Nanobody variants against Digenea proteasome assembly chaperone 3

The target is proteasome assembly chaperone 3 from Digenea: MKFPVTSTTELALLDGDVHIHILKIEFSDHLIISLSENGKLGDLVLSIKQHDPASLTGNPMIVRSVDTRTILGVEKMNSHLLTRQIEQALNTEKTILVSTNLRKDVSFKDAQLICERLTEM

The starting nanobody, numbered sequentially rather than by an antibody scheme, is: EVQLVESGGGLVQPGRSLTLSCAASGFTVRNSMTGWYRQAPGKQRELVALIFAEIPFYADSVKGRFTISRDNAKNSIYLQMNSLRPEDTALYYCAKFNLDATSDNVDDGAYWGQGTQVTVSS

All structures and binding outcomes here are computed predictions, with no measurements behind them.

The F57H/F97G mutant is predicted to be a far worse binder than the starting design, which remains the current lead. F57 in CDR2 lies against target F27, H30, I32 and L97, and F97 in CDR3 covers target I25. The mutant cannot be placed reliably on the target. Losing hydrophobic surface at two sites is a plausible cause, though neither swap can be blamed alone.

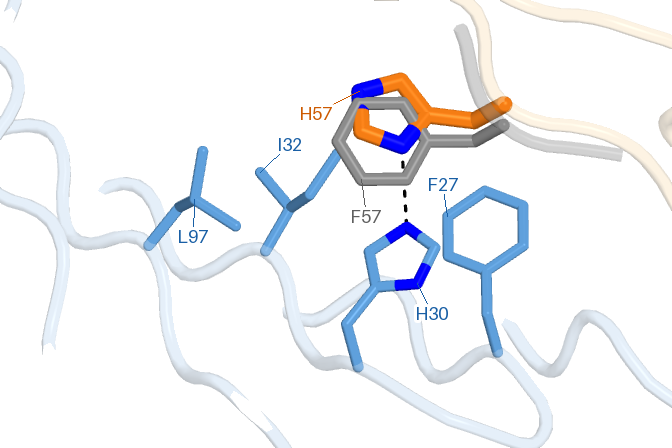
F57H beside target F27, H30, I32 and L97, with the old side chain gray, the new one orange and target residues blue. Only one of the repeated predictions is pictured each time, with dashes for its possible hydrogen bonds; some don't hold up in repeat predictions, and the text doesn't count them.

Against the current lead, F57L is modelled as roughly equivalent and is not kept. Leucine holds target F27, H30 and I32 but gives up target L97, which binder I55 picks up. This patch apparently does not require an aromatic ring.

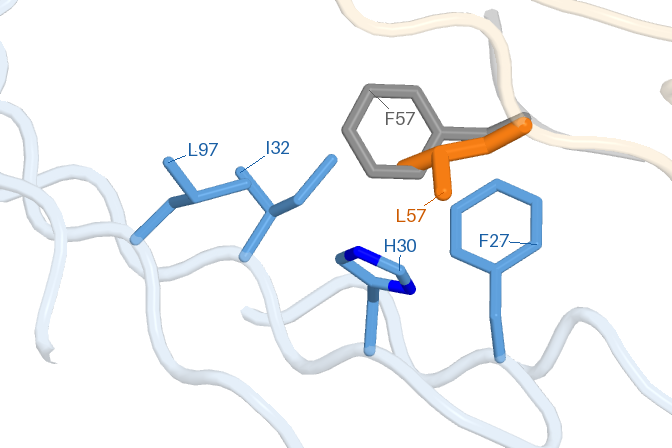
F57L with target F27, H30, I32 and L97.

Given A101L in CDR3, binding is expected to be about the same, and alanine stays. A101 touches target N38 and hydrogen-bonds through its backbone to target H21. Leucine trades both for packing against H21, while binder L50 loses target I32.

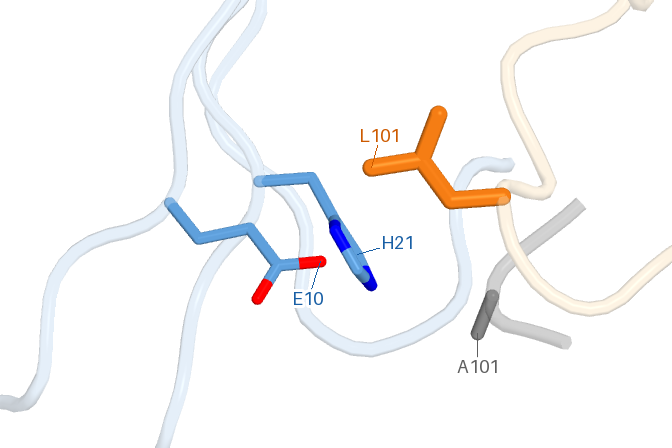
A101L near target E10 and H21, with the old binder laid onto the new pose.

The CDR3 pair S103N/V106L, as modelled, appears to leave binding largely unaffected and is not adopted. Position 103, previously without a stable partner, gains a backbone hydrogen bond to target T8. Position 106 goes from grazing T8 to resting on target T6, L23 and I25. Losses elsewhere, including binder F97 against target I25, may cancel these gains.

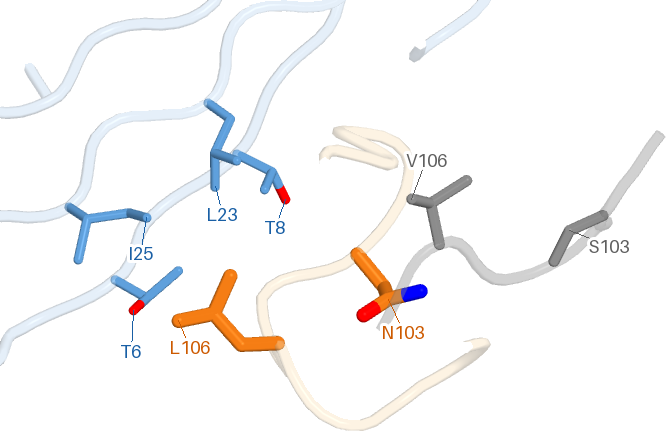
S103N/V106L with target T6, T8, L23 and I25, the old binder overlaid on the new pose.

With F52V in CDR2, predicted binding improves, and this mutant becomes the current lead. Phenylalanine contacts target I32, L41 and L44, whereas valine keeps only L41, and binder L99 now reaches target S34. A compact hydrophobic side chain may let the neighbouring loops seat better, although the contacts alone do not establish why.

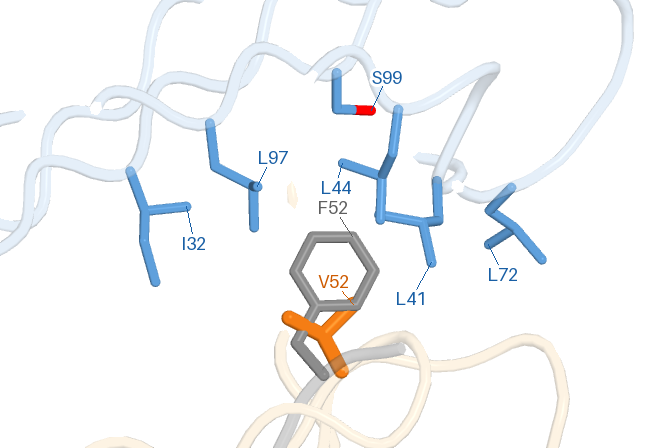
F52V among target I32, L41, L44, L72, L97 and S99.

The A59I mutant is predicted to bind worse than the current lead and is dropped. In the lead, this CDR2 alanine only brushes target F3, P4 and F27. Isoleucine sits more firmly on P4, and binder V52 gains target L97. The added contacts do not explain the decline, but a branched side chain may fit poorly beside the target's N-terminal loop.

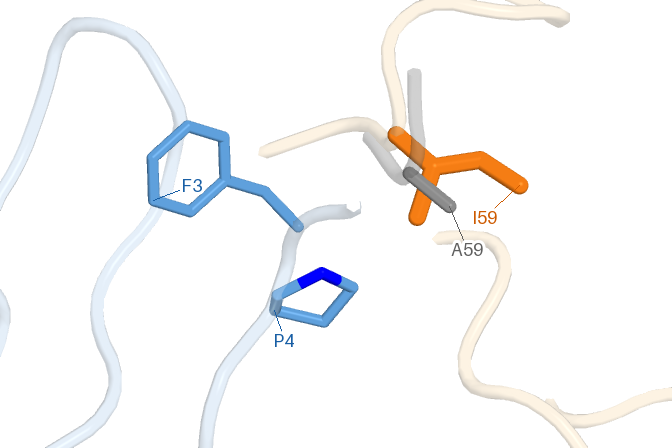
A59I next to target F3 and P4.

D104E in CDR3 gives a worse binder in the prediction, so aspartate stays. Both acids merely skim target T8. Elsewhere, binder L99 loses target S34 and binder M33 gains target L41. The extra methylene could shift the loop, but nothing at position 104 itself accounts for the result.

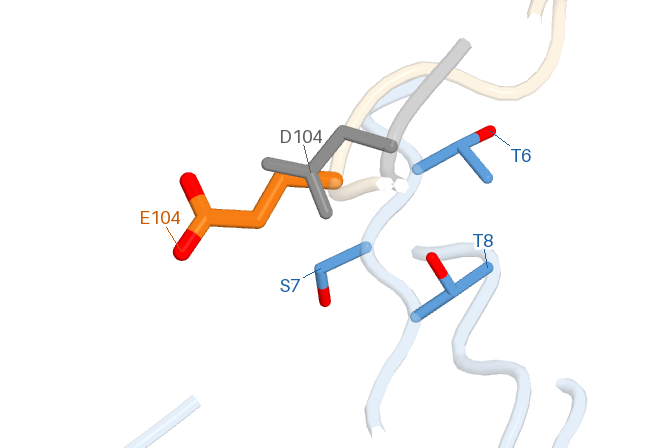
D104E alongside target T6, S7 and T8.

Compared with the current lead, L99V is computed to be worse and is discarded. This CDR3 leucine nestles against target S34, G39 and L41 and shares a backbone-to-backbone hydrogen bond with G39. Valine scarcely reaches target N38 and G39, and binder T102 loses target E10. The shorter, beta-branched side chain probably cannot anchor the loop as leucine does.

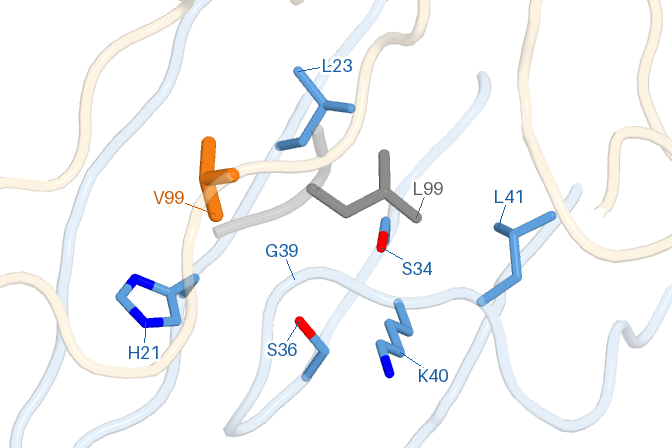
L99V with target H21, L23, S34, S36, G39, K40 and L41.

Given D100L in CDR3, expected binding is essentially unaltered, and the lead stands. Aspartate lies against target H21 and G39, with a backbone hydrogen bond to H21. Leucine loses that bond but keeps both neighbours and adds target N38, while binder E46 forms a salt bridge with target K2. The charge at position 100 seems dispensable.

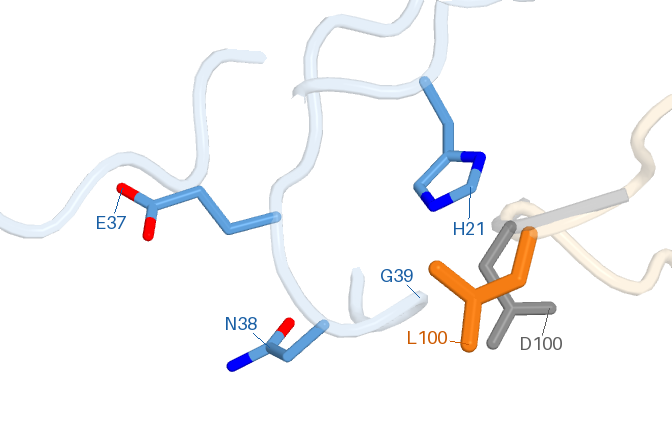
D100L beside target H21, E37, N38 and G39.

Modelling M33F/D100S suggests little effect on binding, and neither swap is carried forward. In CDR1, M33 has only glancing contact with target L23, I25 and L41, whereas phenylalanine engages these plus target I32, S34 and S99. Serine 100 stays against target H21 without the hydrogen bond and bonds to the target G39 backbone. Binder L50 loses target I32 and binder V52 loses target L41, so the ring may simply take over surface its neighbours already cover.

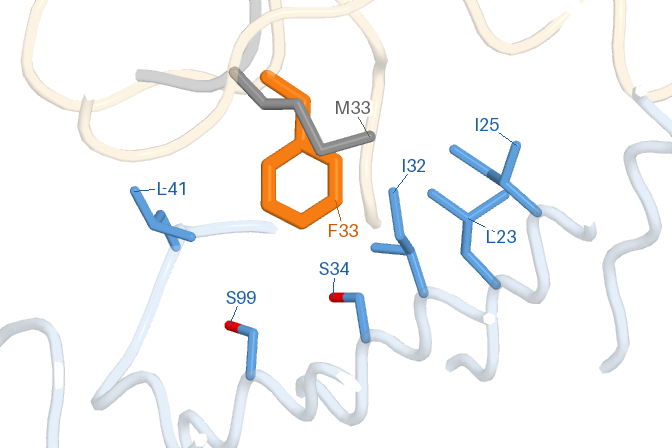
M33F among target L23, I25, I32, S34, L41 and S99.

With Y58W in CDR2, predicted binding suffers, and tyrosine is retained. Either ring makes only marginal contact with target F27, and nothing else changes at the interface. The contacts leave this result unexplained.

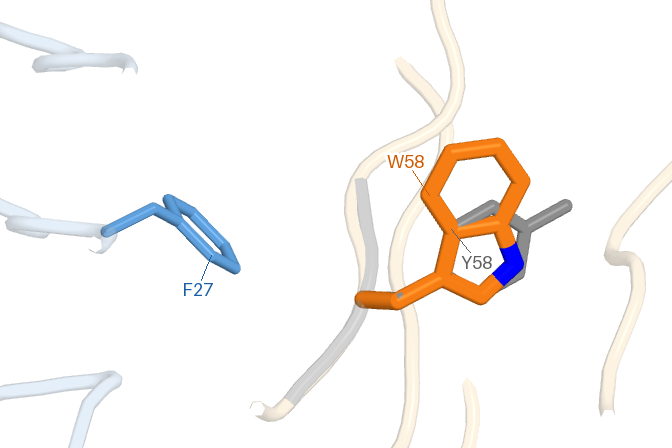
Y58W near target F27.

The L99E mutant is expected to bind less well and is set aside. Glutamate preserves leucine's backbone hydrogen bond and contact with target G39, but exchanges target S34 and L41 for L23. As with valine, binder T102 loses target E10. The backbone bond seems insufficient alone, and both swaps suggest that leucine's fit against target S34 and L41 matters. A charge beside target L23 may add a desolvation cost.

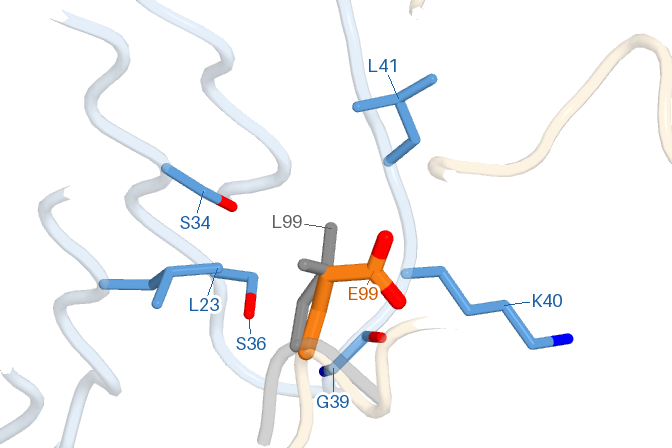
L99E with target L23, S34, S36, G39, K40 and L41.

L50R in CDR2 is predicted to make a far worse binder and is rejected. Leucine rests on target F27 and I32, while the arginine mutant has no dependable bound arrangement. The likely reason is the cost of burying a charged group against nonpolar side chains.

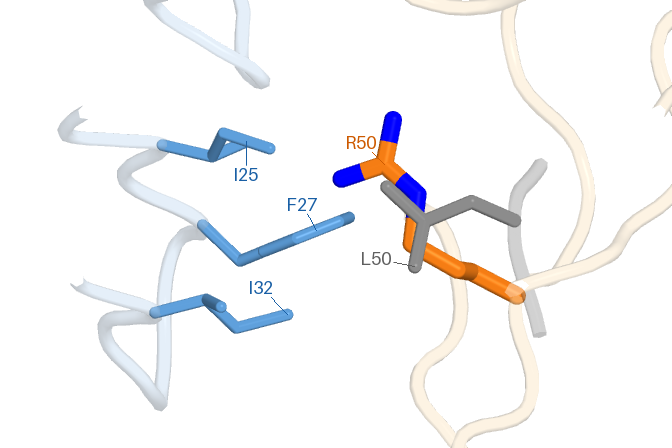
L50R facing target I25, F27 and I32.

Relative to the current lead, L50M is modelled as better and takes its place, with F52V retained. Methionine keeps leucine's contacts with target F27 and I32 and extends to target I25. Binder M33 also gains target L41, while binder L99 loses target S34. A longer, flexible side chain appears to suit this patch, provided it is nonpolar.

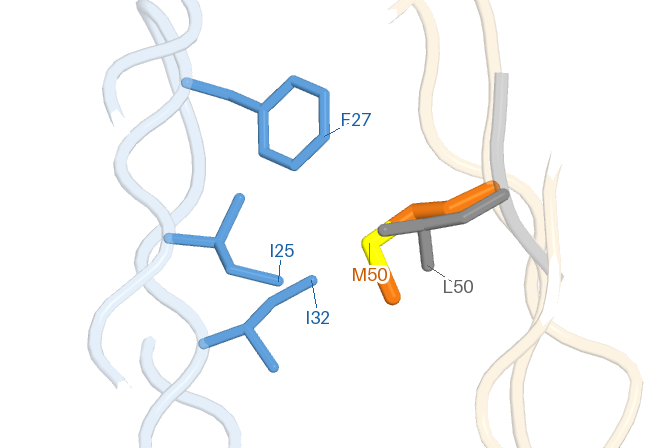
L50M facing target I25, F27 and I32.

Given F57L/G109L, binding is expected to improve, and both swaps enter the current lead. L57 again holds target F27, H30 and I32 and leaves target L97 to binder I55. In CDR3, G109 has no lasting contact, but leucine reaches target T6. Framework D60 also gains hydrogen bonds to the target F3 backbone. The earlier neutral result for F57L points toward G109L, but that test used a different background, so the credit stays with the pair.

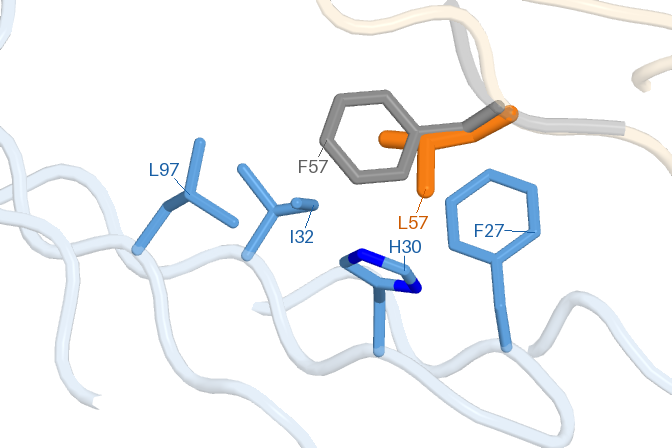
F57L, from the double mutant, with target F27, H30, I32 and L97.

In the model, D100G appears to make little difference to binding, so aspartate remains. Glycine keeps the backbone hydrogen bond to target H21 but loses aspartate's packing and hydrogen bond with target G39. Binder L99 gains a backbone bond to G39, which may compensate, while binder M50 loses target I25.

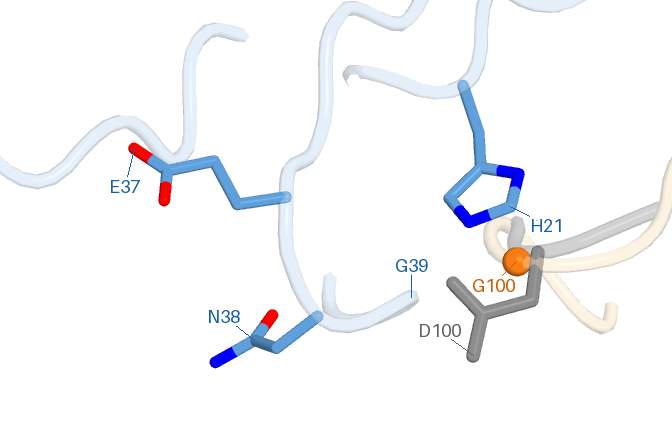
D100G beside target H21, E37, N38 and G39.

With N31L/S103Y, predicted binding is about the same, and the lead is unchanged. Position 31 in CDR1 only grazes target L41 and L72 as either residue. Position 103 in CDR3 bonds to target T8 through its backbone both before and after, which may explain its tolerance of a much larger side chain.

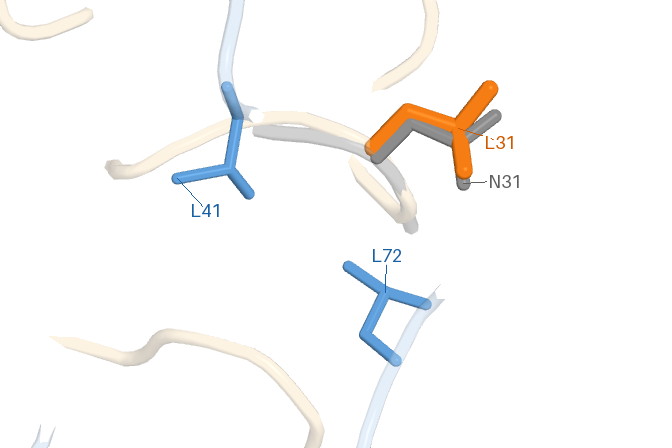
N31L near target L41 and L72.

The best design overall is L50M/F52V/F57L/G109L, which has a confidently modelled interface and is predicted to bind far better than the start: EVQLVESGGGLVQPGRSLTLSCAASGFTVRNSMTGWYRQAPGKQRELVAMIVAEIPLYADSVKGRFTISRDNAKNSIYLQMNSLRPEDTALYYCAKFNLDATSDNVDDLAYWGQGTQVTVSS

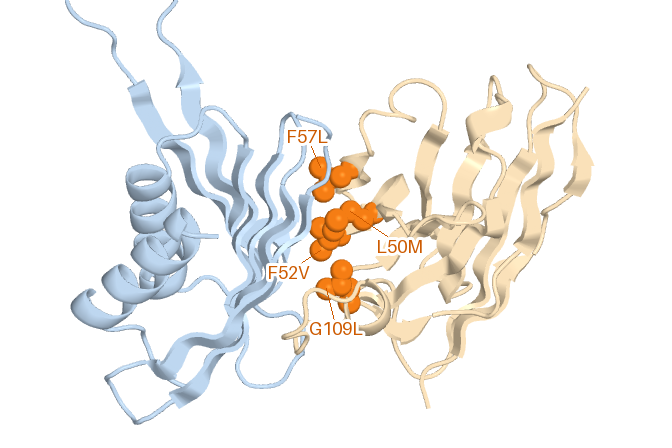
The final complex, with the target pale blue, the binder pale orange and side chains that differ from the start as orange spheres.

For this target, the predictions favor a nonpolar CDR2 face with side chains of moderate size. Binder M50 covers target I25 and F27, V52 meets target L41 and L44, and L57 lies on target F27, H30 and I32, where phenylalanine also serves. Binder A53 and I55 extend this surface to target I71 and L97, while binder M33, L47 and F97 add cover on target L41, F27 and I25, respectively. In CDR3, the predictions favor leucine at 99 against the target's G39 to L41 loop, and leucine at 109 against target T6, at least together with binder L57.

Polar contacts complete the modelled interface. Framework D60 hydrogen-bonds to target F3 and S28, and framework K63 forms a salt bridge with target D29, though neither position is varied here. Binder positions 100 and 103 bond through their backbones to target H21 and T8 and accept quite different side chains.

The predictions disfavor arginine at binder position 50, valine or glutamate at 99, and removing the hydrophobic side chains at 57 and 97 together. They also count against the larger residues tried at 58, 59 and 104, for less clear reasons. Extra contact alone is a poor guide to predicted binding, especially when neighbouring residues give up their own contacts in exchange.